# Design review: a minibinder against an archaeal 4VR domain

The target is a 4-vinyl reductase (4VR) domain-containing protein from a Euryarchaeota archaeon.

Target sequence: MRHVEISQDEIRSICELYESVMANASYGLFFREGSIIGNGIAQEAIKDKKNYFEICKKRMIEKKWVEDVKFEIGSHTIRTKGSIEVGKSEVHTCHRIRGMLCKMFEIYLGKKVHCREIECESTGAPNCVFKLETTGVWD

The binder has 76 residues and combines helices with a small sheet.

Starting design: SELIIAEYVRKLLRMSKAGAPQDEIVAVLKELKDFAEANGFKFLPEVDPQEGYDAVYVFVIGKYSLFAFEVKVPRN

Modelled complex:
Amino acid sequence: MRHVEISQDEIRSICELYESVMANASYGLFFREGSIIGNGIAQEAIKDKKNYFEICKKRMIEKKWVEDVKFEIGSHTIRTKGSIEVGKSEVHTCHRIRGMLCKMFEIYLGKKVHCREIECESTGAPNCVFKLETTGVWD
Amino acid sequence: SELIIAEYVRKLLRMSKAGAPQDEIVAVLKELKDFAEANGFKFLPEVDPQEGYDAVYVFVIGKYSLFAFEVKVPRN
């Protein structure tokens, strides 16, 4: 299987292109991209349930989506450092990471969940912080 | 079919801006979903929870057309 390298600046330029075409709806596209990637990792990780989140962490770091990730399973909280989607912004930017994490927990829990990025490095926080909600209005 | 979908989109955006109640916005979203799927379109929503509302990113995808928009749905 072949892989390609895309720089953080190229990812930002691609995001700006989609935002210019579809505004905030692009965030849903980025989330779904992350969900696809997260599903691939989760399907590998679920084969070794004892190490599920360790495998998810290893794969996210190996693929350079984040520099580090900590899964706080009991509190349904995920903390990341160095997300590829971080960039100076007045809003939270880590939509692909949110999609990955949401899918990883959906597979782990066996039910649909929602994921909110409550803190983001892009807005000046020391880490990105994601919280899960197990119920949603739409679902 | 595209004209009717466009009318739904305009209605949803107007409702969201006017602060319509959650149940009213969700009902119109479900009407759009049913109409779109009955007419060969894909209906793909993605929920992004926010403080006090859900941002719902919606794609309605046809063979020759794409509708992409955000609807803010207040929480009760």

The target's site includes a helical face from Met22 to Arg32, a nearby Arg98, strand residues His114 to Arg116 and Glu133, and a tail ending in Val137 and Trp138. Every structure and binding effect here comes from a computer prediction, and none is measured. Each mutant is built on, and compared with, the best design so far, called the working design.

## 1. F59Y

Phe59, on the binder's second strand, rests against the target's Met22, Ala25, Gly28 and Leu29. The predicted outcome of F59Y for target engagement is an improvement, and the edit is carried forward. Tyr59 gives up Met22 but packs on the other three and hydrogen-bonds to their backbone. The hydroxyl probably adds a polar anchor to a ring that already fits.

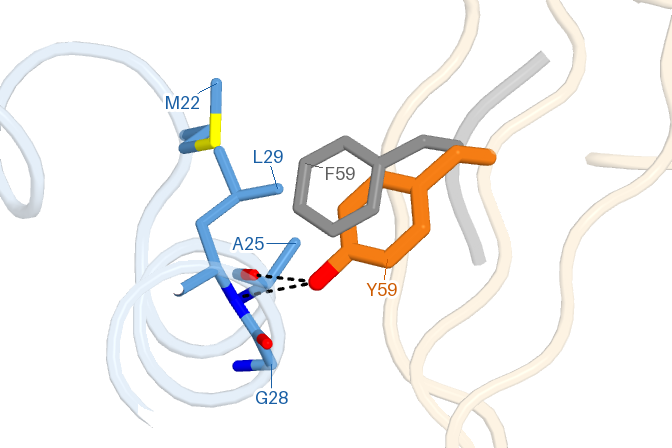
F59Y, with the old side chain in gray, the new one in orange, and target Met22, Ala25, Gly28 and Leu29 in blue. Each close-up shows one of several predicted models, with close polar atoms joined by dashes; the description keeps to bonds found in a majority of the models.

## 2. E70M

Glu70, on the binder's third strand, packs against and hydrogen-bonds to target Asn24. Against the working design, the E70M mutant loses heavily on predicted affinity. Methionine keeps the packing but not the hydrogen bond, suggesting that the target's amide needs a polar partner.

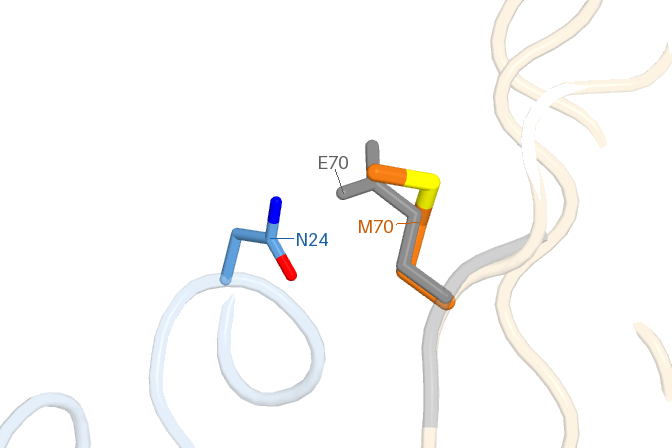
E70M beside target Asn24.

## 3. V47E

Val47, on the binder's first strand, touches target Trp138. Following V47E, modelled binding is essentially unaltered. Glu47 lies along target Gly136 to Trp138, hydrogen-bonds to the backbone of Val137 and Trp138, and makes a backbone bond to target Arg98. The cost of sheltering a charge may offset these gains.

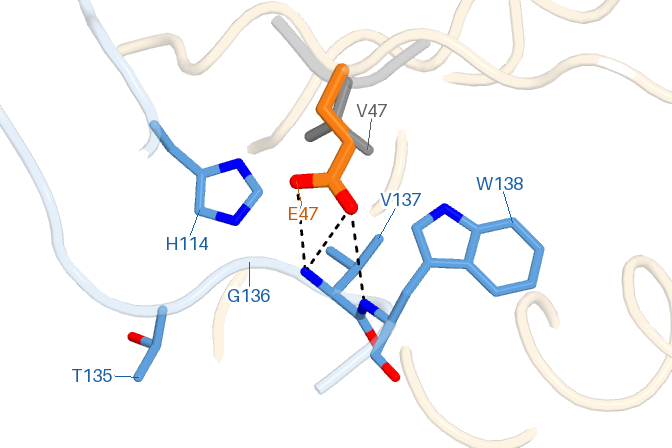
V47E with target His114 and Thr135 to Trp138.

## 4. V56L and A68P

The binder's Val56, on the second strand, contacts target Trp138, and its Ala68, on the third, contacts target Met22. Together, V56L and A68P leave the predicted complex about as stable as before. Both new residues keep the same partners, so the pair seems tolerated, although opposing effects could cancel.

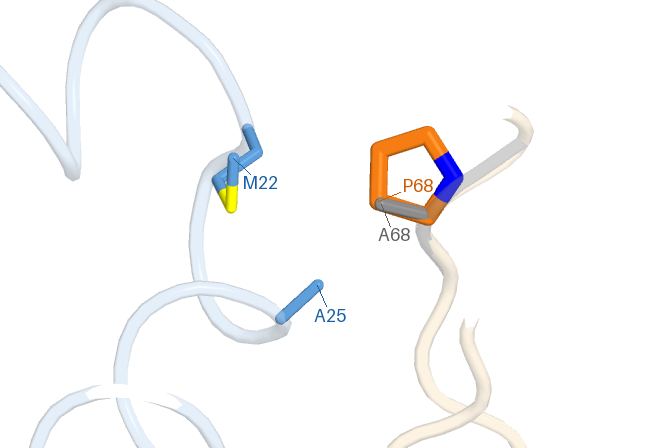
A68P near target Met22 and Ala25.

## 5. A68V

Consider A68V, a lone edit to the binder alanine that meets target Met22. Relative to the working design, predicted affinity is lowered. Valine still touches Met22, but binder Glu70 no longer packs on target Asn24. A branched side chain here may nudge the strand away from the target helix.

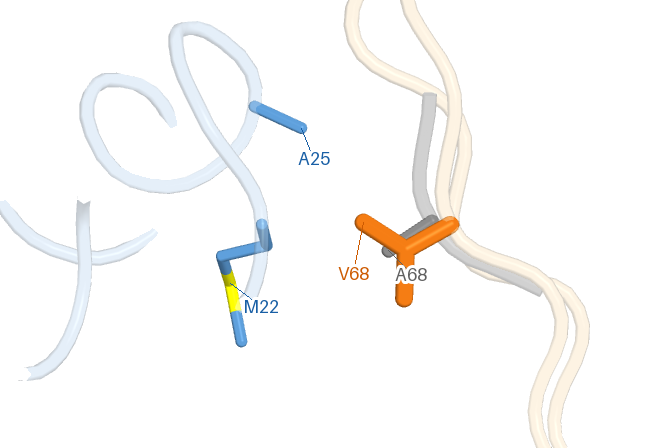
A68V near target Met22 and Ala25.

## 6. D54H and Y57M

On the binder's second strand, Asp54 touches target Thr135, while Tyr57 covers target Asn24, Tyr27 and Gly28. The computed outcome of D54H with Y57M is a loss in engagement. His54 meets target Val137 instead, and Met57 retains only Gly28. Losing the ring's broad coverage is a plausible cause, but the edits are not tested separately.

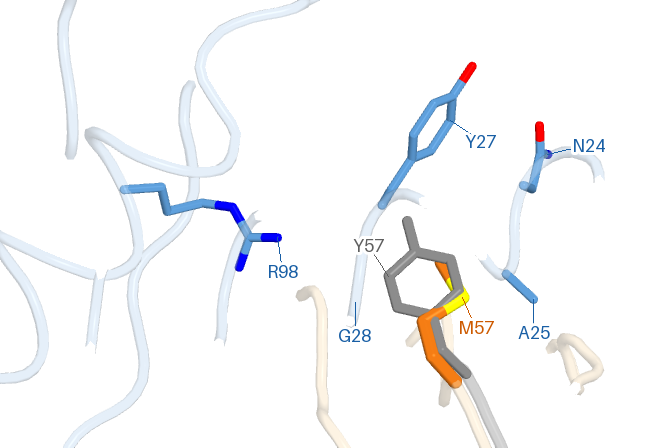
Y57M with target Asn24, Ala25, Tyr27, Gly28 and Arg98.

## 7. F35Y

Phe35, in the binder's second helix, has no lasting contact with the target. The F35Y mutant roughly ties with the working design on predicted affinity. Tyrosine also stays out of the interface, so its hydroxyl presumably has nothing to offer the target.

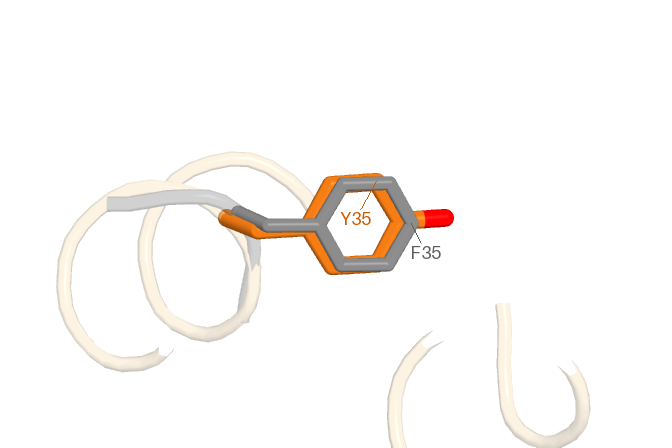
F35Y, with no target residue close enough to draw.

## 8. L29Y and Y59E

The binder's Leu29, in its second helix, leans on target Trp138, and its Tyr59 grips the target helix at Ala25, Gly28 and Leu29. Following L29Y and Y59E, predicted binding is reduced. Tyr29 keeps the tryptophan contact. Glu59 forms a salt bridge with target Arg32 but loses the backbone hydrogen bonds and packs only on target Leu29. That is probably a poor trade, though L29Y may share the blame.

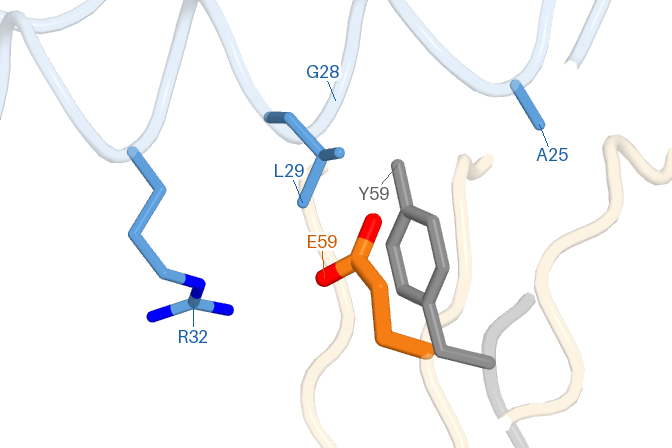
Y59E with target Ala25, Gly28, Leu29 and Arg32.

## 9. E46D

Glu46, on the binder's first strand, lies against target Gly28 and Phe31 and forms a salt bridge with target Arg32. E46D destabilizes the modelled complex. Aspartate keeps the bridge and packs on Arg32, but leaves Gly28 and Phe31. Charge alone appears insufficient once the side chain is a carbon shorter.

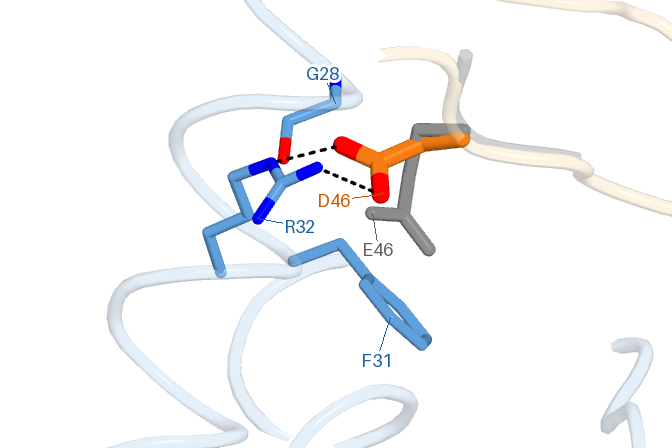
E46D with target Gly28, Phe31 and Arg32.

## 10. E46N

Consider E46N, which puts a neutral amide in place of the binder glutamate spanning target Gly28, Phe31 and Arg32. Expected affinity is lowered. Asparagine touches Gly28 and Phe31 and hydrogen-bonds to the Gly28 backbone, but the salt bridge is gone. A short polar side chain apparently offers too little in return.

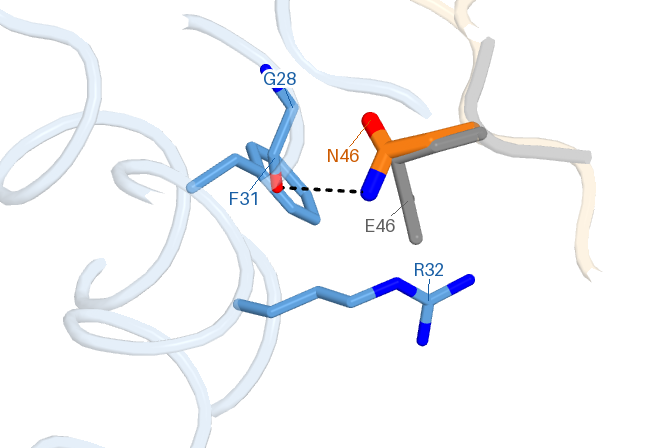
E46N with target Gly28, Phe31 and Arg32.

## 11. V56W

The binder's Val56 sits against target Trp138. The predicted outcome of V56W is a loss in engagement. Trp56 still meets Trp138, and binder Lys33 and Phe43 now touch it too, so the contacts do not explain the decline. The large ring may simply fit awkwardly.

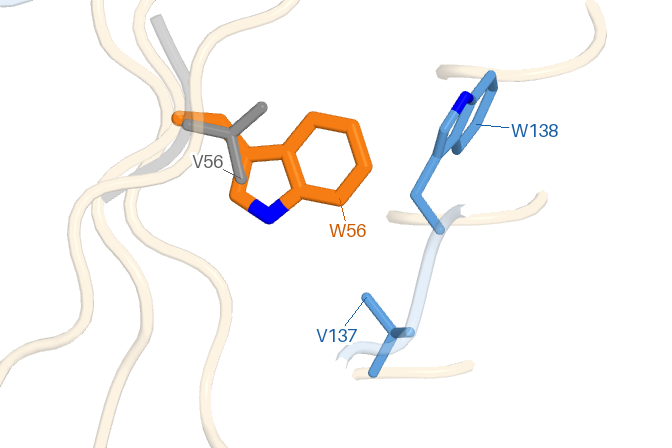
V56W beside target Val137 and Trp138.

## 12. E46I

This edit makes the binder's Glu46 nonpolar where it meets target Gly28, Phe31 and Arg32. Against the working design, the E46I mutant about ties on computed affinity. Isoleucine loses the salt bridge but still covers Gly28 and Phe31, and binder Val47 gains contacts with target Arg98 and His114. Hydrophobic packing may compensate for the charge in a way that asparagine cannot.

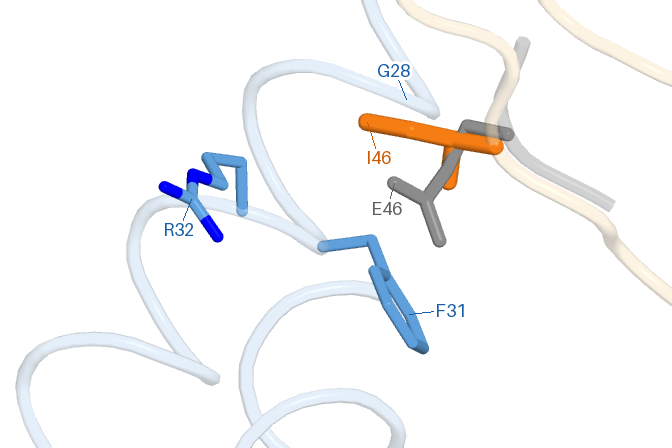
E46I with target Gly28, Phe31 and Arg32.

## 13. E51L and A68I

Glu51, in a binder loop, forms a salt bridge with target Arg116, and binder Ala68 touches target Met22. Following E51L and A68I, predicted binding is sharply reduced. The mutant cannot be placed reliably on the target, so its contacts are unknown. Removing the bridge and adding branched bulk at position 68 could both contribute.

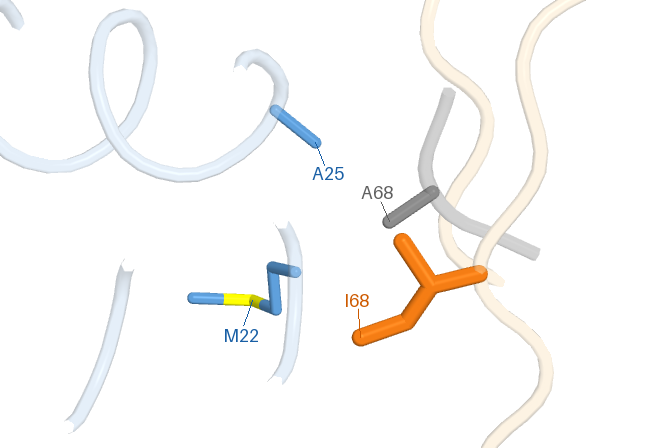
A68I near target Met22 and Ala25.

## 14. P45M and V47L

On the binder's first strand, Pro45 only grazes target Arg32 and Trp138, while Val47 contacts Trp138. Together, P45M and V47L stabilize the predicted complex, and both join F59Y in the working design. Met45 packs against Trp138. Leu47 reaches target His114 as well as Trp138 and makes a backbone hydrogen bond to target Arg98, while binder Val26 also meets Trp138. Longer nonpolar side chains probably enclose the tryptophan better, though neither edit can be credited alone.

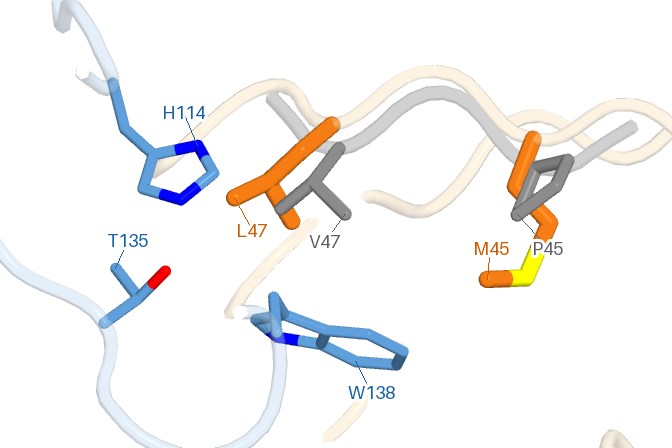
V47L and P45M with target His114, Thr135 and Trp138.

## 15. L47M and P49D

Consider L47M with P49D. The binder's Leu47 spans target His114 and Trp138, and its Pro49, further along the strand, rests on target Cys115 and Arg116. Predicted affinity is greatly lowered. The binder shifts position: Met47 loses His114, while Asp49 leaves Cys115, forms a salt bridge with Arg116 and reaches target His92 and Ile118. Binder Glu46 loses target Gly28 and swaps its bridge from target Arg32 to Arg98. The new polar contacts apparently cannot repay the disturbed fit.

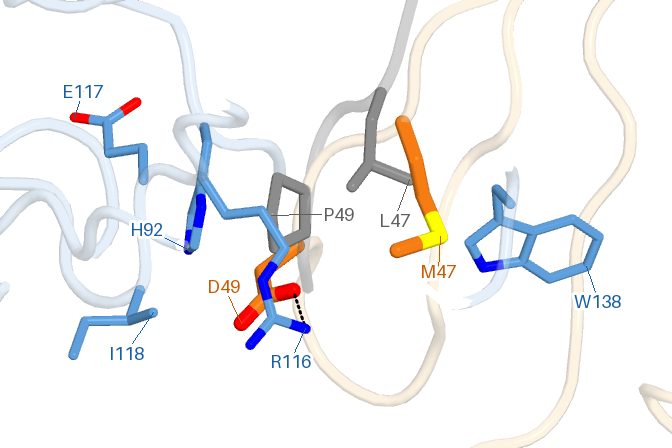
P49D and L47M, with the old binder laid onto the new pose, near target His92, Arg116, Glu117, Ile118 and Trp138.

## 16. P49E and D54K

The binder's Pro49 lies on target Cys115 and Arg116, and its Asp54 now hydrogen-bonds to target Trp138. The modelled outcome of P49E with D54K is a large loss in engagement. Glu49 pairs with Arg116 but sits close to the like-charged target Glu133, and Lys54 finds no stable partner. Binder Arg75 also loses its bridge to Glu133. Both mutants that replace Pro49 with an acid fare badly, which hints that its compact ring matters, but each carries a second edit.

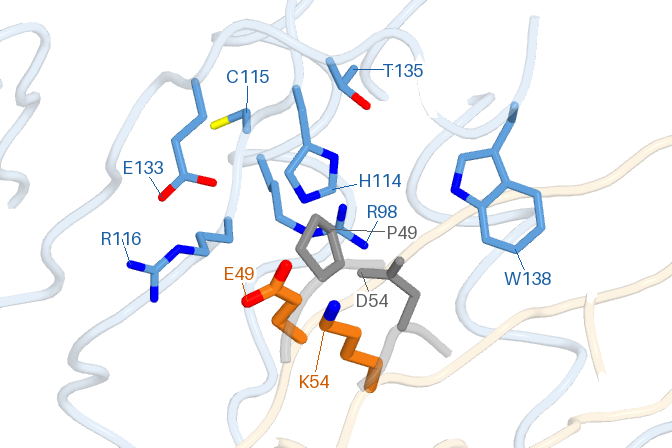
P49E and D54K with target Arg98, His114 to Arg116, Glu133, Thr135 and Trp138.

## 17. V26L and F41Y

Val26, in the binder's second helix, touches target Val137 and Trp138, while Phe41, in a binder loop, makes no persistent contact. The V26L, F41Y mutant roughly ties with the working design on predicted affinity. Leu26 keeps both partners and Tyr41 finds none, while binder Leu29 loses Trp138. The extra bulk may merely redistribute the packing.

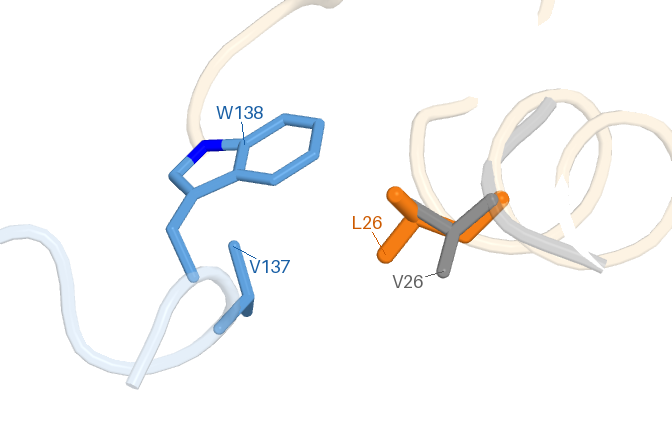
V26L beside target Val137 and Trp138.

## 18. L29V

The binder's Leu29 lies against target Trp138. Following L29V, predicted binding is about the same, and the working design stands. Valine still reaches the tryptophan, suggesting some freedom in side-chain size here.

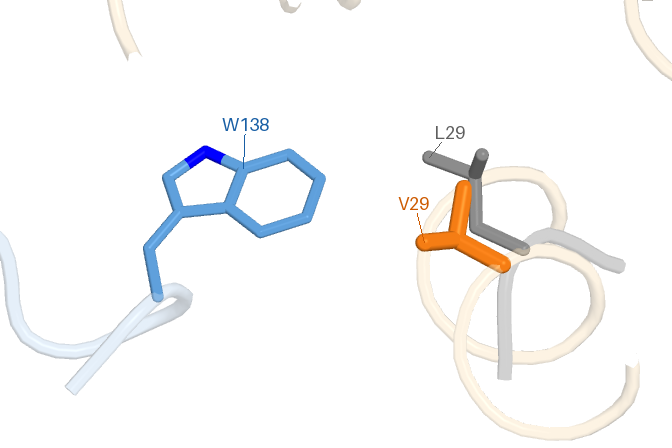
L29V beside target Trp138.

## The resulting design

The best design carries F59Y, P45M and V47L. Its predicted binding is far better than the starting design's, and its interface is modelled with confidence.

Final design: SELIIAEYVRKLLRMSKAGAPQDEIVAVLKELKDFAEANGFKFLMELDPQEGYDAVYVYVIGKYSLFAFEVKVPRN

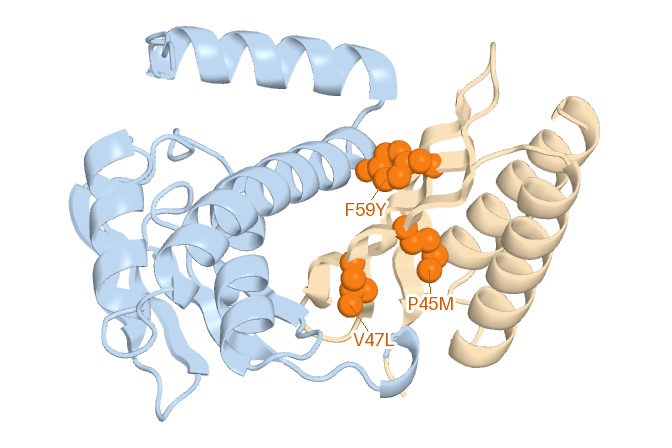
The whole final complex, with the target in pale blue, the binder in pale orange, and side chains that differ from the start as orange spheres.

## What this target wants

Along the target's Met22 to Arg32 helix, the predictions favor binder Tyr59, which both packs and bonds to backbone, and Glu70 as a hydrogen-bond partner for target Asn24. Binder position 46 does best with glutamate or isoleucine, while aspartate and asparagine fall short. Binder position 68 is safest as alanine rather than a branched residue.

Around target Trp138, they favor medium-sized nonpolar side chains: binder Met45 and Leu47 as a pair, supported by positions 26, 29 and 56. Those three tolerate modest changes, but tryptophan at 56 is disfavored.

The best model also retains binder Pro49, Asp54 and Tyr57, with binder Asp48, Glu51 and Arg75 bridging to target Arg98, Arg116 and Glu133 respectively. The case for these is less direct, since none is edited alone. The predictions argue against giving up close packing for a new salt bridge, as every mutant making that trade is expected to bind more weakly.